A binder for this site had to reconcile two kinds of chemistry: small aliphatic side chains on a helix, which offer close nonpolar packing, and nearby glutamates and arginines, whose charges are costly to bury without a partner. The target was a Pseudonocardia protein of the Asp23 family (cell envelope-related function), possibly a single domain of it, and the binder was an antibody Fv.

Target sequence: MARVIFGDAAVARIAAAVAAEVPGVESLRPDLSQALLGLVGAEPVRGATAAVREGRAEVVLTVVTTLGHNPRDLCVAVQRAVAERLRRETGLVATVTVTVADILL

Starting Fv: VH: QVQLQQPGAELVRPGASVKLSCKASGYTFTDYAMNWFKQRPDQGLEWIGRIHIEYEVAHYNQKFKDKAILTVDRSSSTAYMQLSSLTSEDSAVYYCTRIPVGRRSYFPFDYWGQGTSVTVSS VL: DVVMTQTPLSLPVSLGDQASISCRSSQTTSKYGGKYVLHWYLQKPGQSPKLLIYKVSNLASGVPDRFSGSGSGTDFTLKISRVEAEDLGVYFCSQRYGAPFTFGGGTKLEIK

All structures and binding outcomes described here were computed predictions, not measurements. Binder residues are marked heavy or light and numbered sequentially along each chain, not by an antibody convention; residues without a chain name belong to the target.

In the starting model, heavy CDR-H2 lay against the helix bearing R13, A17 and E21, heavy CDR-H3 reached A20 and E26, and light CDR-L1 met P23. Each step modified the best design so far, called the parent.

The first step combined heavy Y55R and heavy A58I, and was strongly disfavored by the calculation. Heavy Y55 had packed against A16, A17 and V45 and hydrogen-bonded to the backbone of R46, while the backbone of heavy A58 had bonded to R85. The variant had no reliable pose. Arginine probably suited the nonpolar patch poorly, though the bulkier isoleucine may have contributed.

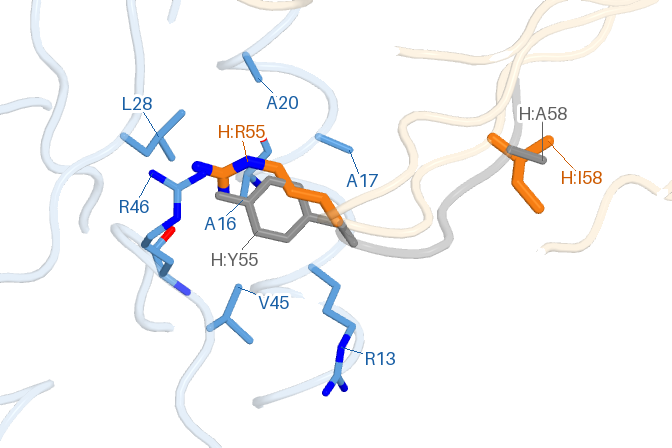
Heavy Y55R and heavy A58I on the parent's pose, with old side chains gray, new ones orange, and target residues, including A16, A17, V45 and R46, blue. Throughout, dashed lines are the polar contacts of just the one model drawn; the discussion ignores those that don't recur across predictions.

With heavy Y55F and heavy R103H, the modelled interface deteriorated sharply. Phenylalanine kept the ring but lacked the hydroxyl, and histidine, shorter and mostly neutral, was unlikely to reproduce the salt bridge from heavy R103 to E26. Two polar links may thus have gone at once, but the pose was too uncertain to confirm it.

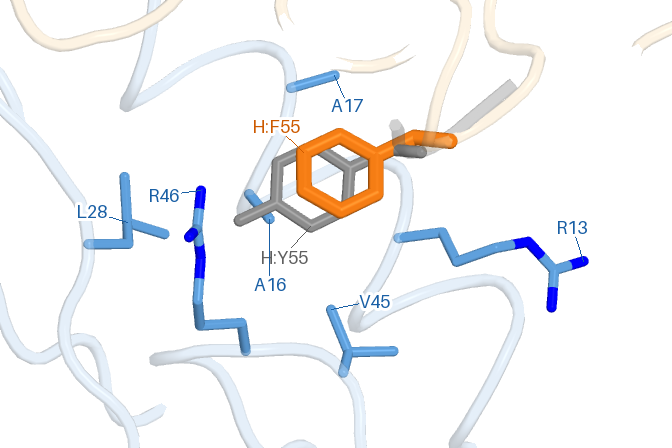
Heavy Y55F beside A16, A17, V45 and R46.

Heavy R50D with heavy Y55W was heavily disfavored. Heavy R50 had formed a salt bridge with E21, so aspartate presumably exchanged attraction for repulsion, while tryptophan brought a larger ring to the tyrosine's place. No dependable binding geometry emerged.

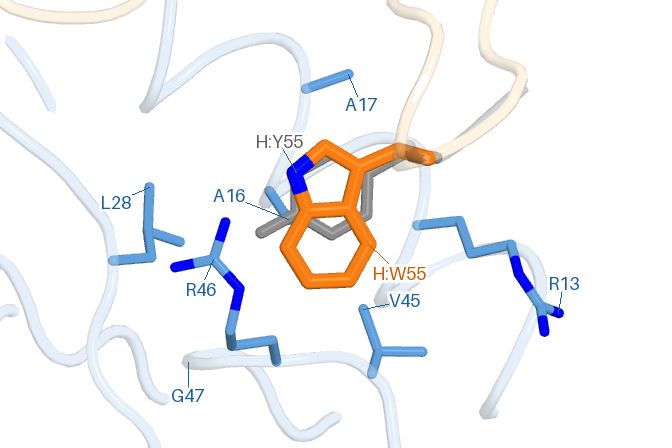
Heavy Y55W on the parent's pose, near A16, A17, V45, R46 and G47.

The single substitution heavy G102W was disfavored by the calculation. The glycine had made a backbone-to-backbone hydrogen bond with A20, and the variant could not be placed with confidence. Such a close approach of two main chains plausibly left little room for an indole.

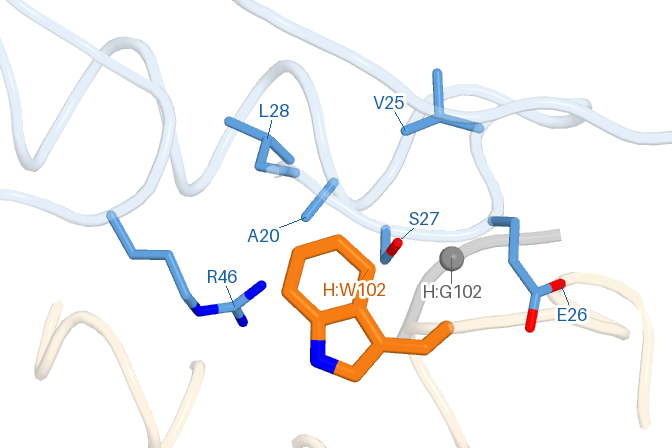
Heavy G102W on the parent's pose, near A20, V25, E26 and L28.

Heavy Y55S and heavy S105G came next, and the modelled interface deteriorated greatly. Serine was probably too short to cover the tyrosine's patch or reach the R46 backbone. Heavy S105 had only grazed E21 and P23, although glycine could have loosened its loop. The new contacts remained undetermined.

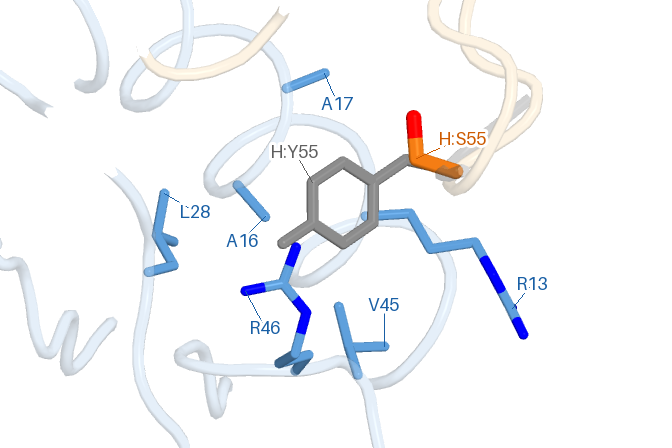
Heavy Y55S on the parent's pose, with A16, A17, V45 and R46.

The pairing of heavy R50Y with light Y32P was disfavored. It removed both a charge facing E21 and the ring that had rested on P23, and left no trustworthy pose. Either loss, or proline's constraint on the backbone, could have been responsible.

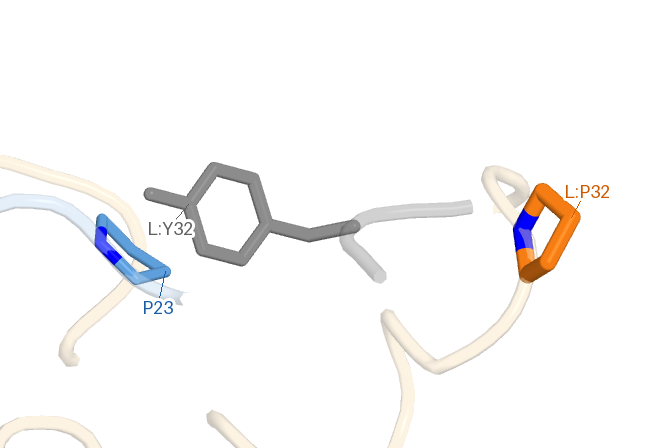
Light Y32P on the parent's pose, next to P23.

When heavy Y55W was joined by light Y32V, the modelled interface deteriorated severely. Tryptophan could not offer the same hydroxyl toward R46, and valine presented less surface to P23. Without a settled pose, their shares in the result could not be separated.

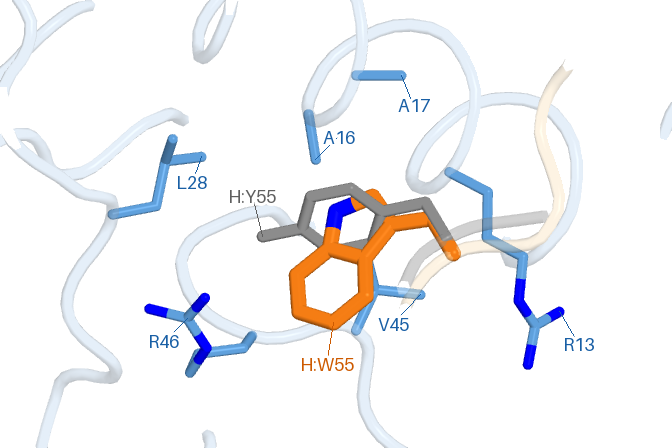
Heavy Y55W on the parent's pose, among R13, A16, A17, V45 and R46.

Heavy R50M with light Y32T was strongly disfavored. Methionine retained a long, flexible chain but no charge to pair with E21, and threonine gave up the ring against P23. The pose was again unresolved. All three replacements of heavy R50 were consistent with a need for positive charge, but none was tested alone.

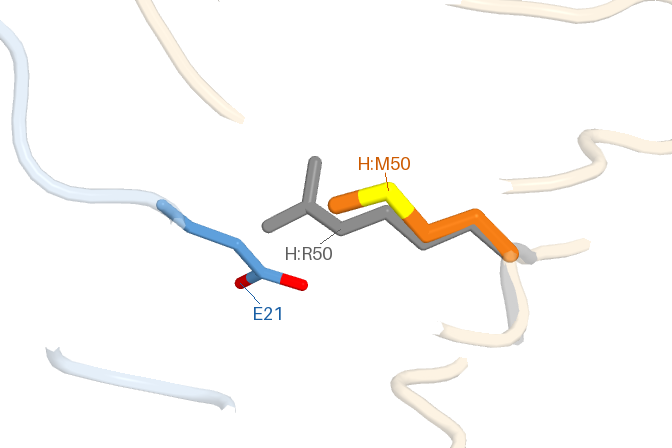
Heavy R50M on the parent's pose, opposite E21.

Heavy I99L left the modelled interface about as good as before. Neither isomer made steady contact with the target, which may explain the indifference, although the packing of light Y32 on P23 was lost. The starting design remained the parent.

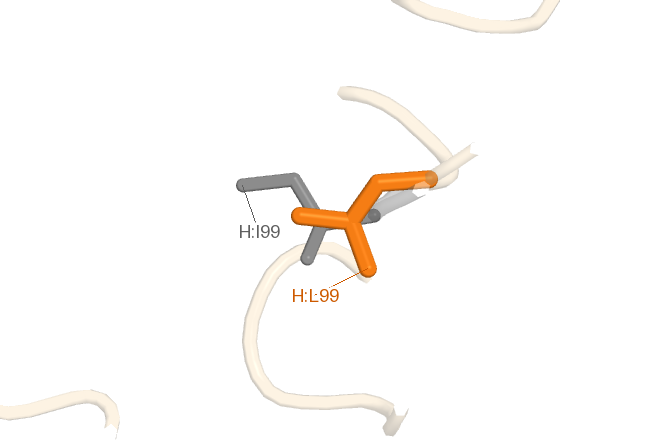
Heavy I99L, with no target residue near enough to draw.

Heavy H59E was favored by the calculation. The histidine had merely brushed E21 and R85, whereas the glutamate packed against R85. A carboxylate beside that arginine probably improved the match of charges, and this variant became the parent.

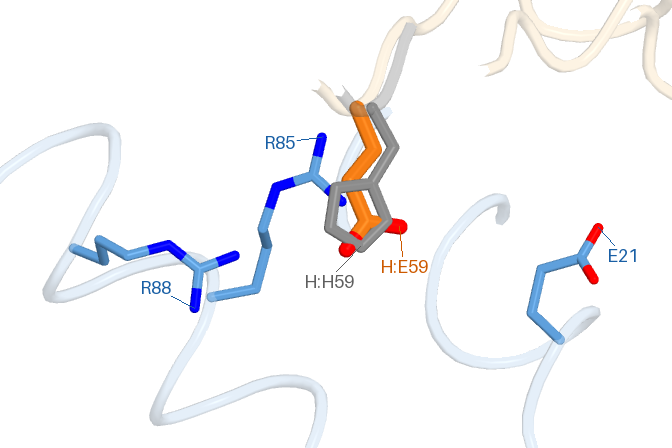
Heavy H59E with E21, R85 and R88.

On that background, heavy V101T made no appreciable difference to the calculation. Threonine, similar in shape to valine, kept the same glancing contact with A20 and E21. Heavy R103 gained packing against T66 without evident benefit, and the parent was retained.

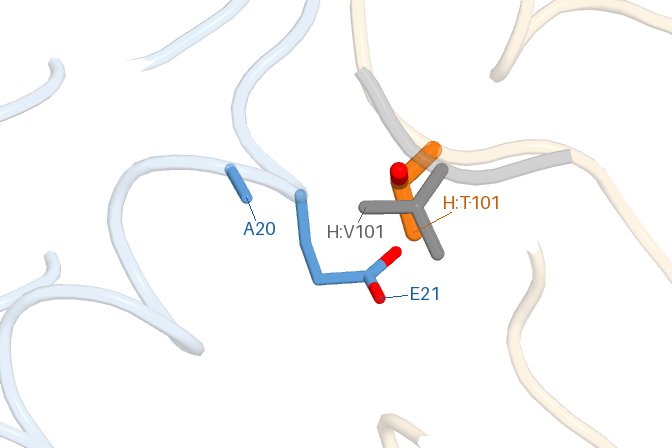
Heavy V101T beside A20 and E21.

With heavy R104G and light T29V, the modelled interface improved. Neither position touched the target steadily before or after, and heavy E59 even lost its packing on R85, so the contacts did not explain the gain. An effect on loop shape or overall charge was possible. Both substitutions were carried forward.

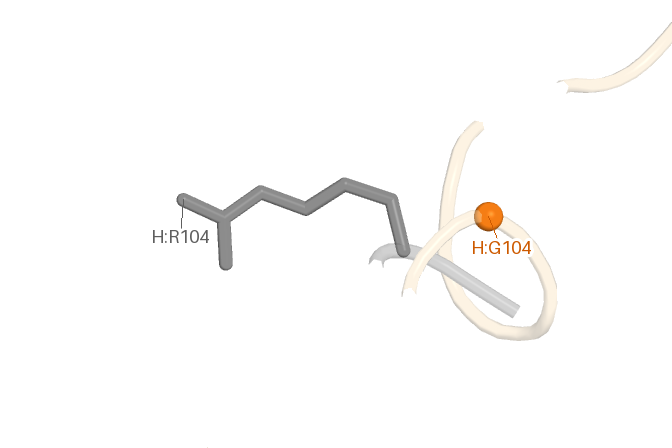
Heavy R104G, with no target residue within drawing range.

Heavy Y55T, made alone, was strongly disfavored. A short, branched side chain replaced the ring that had spanned A16, A17 and V45 and bonded to the R46 backbone, and no credible pose remained. This step isolated the importance of the tyrosine, without distinguishing its packing from its hydrogen bond.

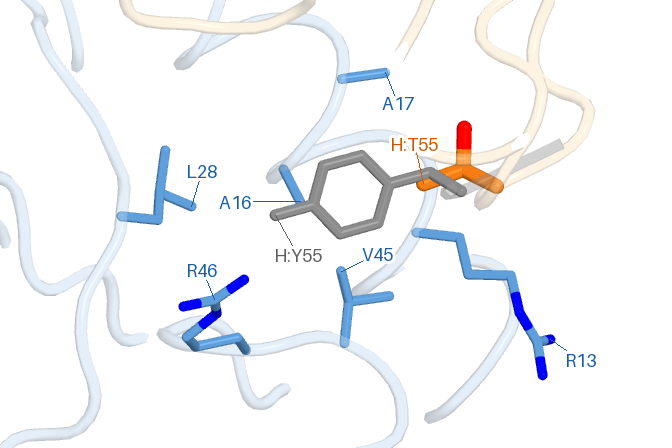
Heavy Y55T facing A16, A17, V45 and R46.

Heavy Y55F together with light Y32W caused the modelled interface to deteriorate markedly. Heavy F55 still packed on A16, A17 and V45 and added L28, but the bond to the R46 backbone was gone. In this parent, light Y32 had lain against P23, G24 and H69, with hydrogen bonds to H69 and the G24 backbone; tryptophan kept only the P23 contact. Aromatic surface apparently could not replace well-placed hydroxyls, though the cost could not be assigned to either position.

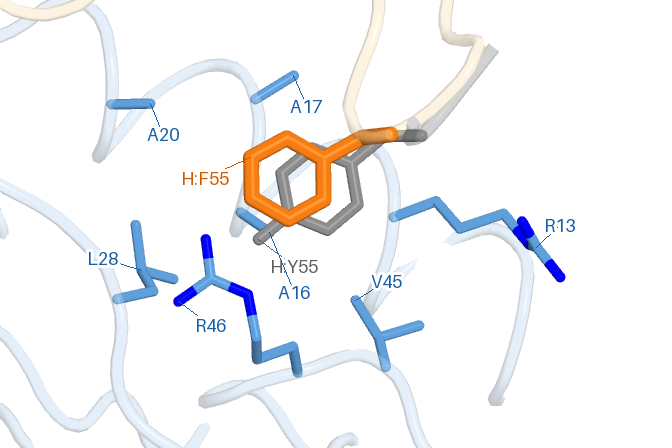
Heavy Y55F with A16, A17, L28, V45 and R46.

Heavy V101T, now accompanied by light A99D, was favored by the calculation. Heavy T101 only skimmed A20 and E26, as the valine had, and light position 99 made no steady contact in either form. The gains appeared elsewhere: heavy E54 packed on R46, heavy Y55 reached R13, and heavy E59 formed a salt bridge with R85. The effect therefore seemed indirect. Heavy V101T had been neutral earlier, but in a different parent, so light A99D could not be given sole credit. Both were kept.

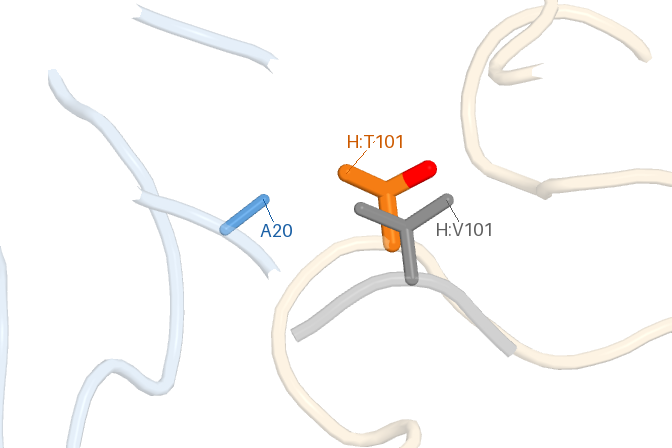
Heavy V101T next to A20.

This variant was the best overall, and the calculation favored it greatly over the start. It carried heavy H59E, V101T and R104G, with light T29V and A99D.

Final Fv: VH: QVQLQQPGAELVRPGASVKLSCKASGYTFTDYAMNWFKQRPDQGLEWIGRIHIEYEVAEYNQKFKDKAILTVDRSSSTAYMQLSSLTSEDSAVYYCTRIPTGRGSYFPFDYWGQGTSVTVSS VL: DVVMTQTPLSLPVSLGDQASISCRSSQTVSKYGGKYVLHWYLQKPGQSPKLLIYKVSNLASGVPDRFSGSGSGTDFTLKISRVEAEDLGVYFCSQRYGDPFTFGGGTKLEIK

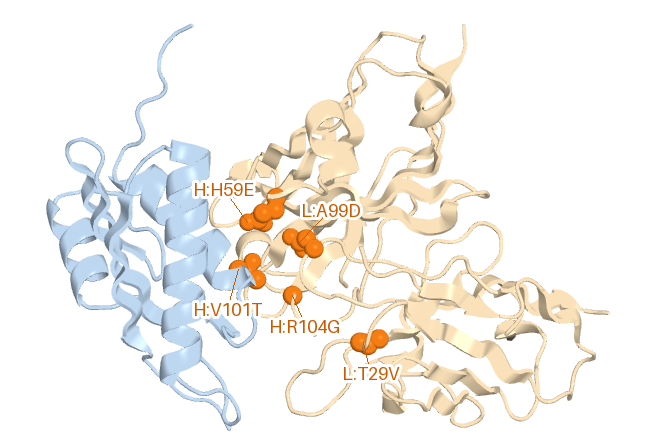
The final complex, with the target pale blue, the binder pale orange, and side chains that differ from the start as orange spheres.

Taken together, the predictions favored nonpolar cover for the helix, surrounded by specific polar partners. Heavy V57 packed on R13, I14 and A17, and heavy H52 lay on A17 while hydrogen-bonding to E21. The clearest preference was for tyrosine at heavy 55, which combined packing on R13, A16, A17 and V45 with a bond to the R46 backbone. A second tyrosine, light Y32, finished against G24 and H69, hydrogen-bonded to E26 and H69.

The favored charges mirrored the target's: heavy R50 and light R96 paired with E21, heavy E54 with R46, and heavy E59 with R85, despite lying close to the like charge of E21. The backbone of heavy A58 also held R85. In heavy CDR-H3, heavy S105 met P23, heavy Y106 bonded to E26, and heavy R103 packed on E26 without its initial salt bridge.

The calculations argued against replacing heavy Y55 or putting a bulky residue at heavy 102 and, less directly because those substitutions came in pairs, against giving up heavy R50 or light Y32. The improvements they favored left these residues intact, adding an acid beside R85 and adjusting loop positions that had little or no contact with the target.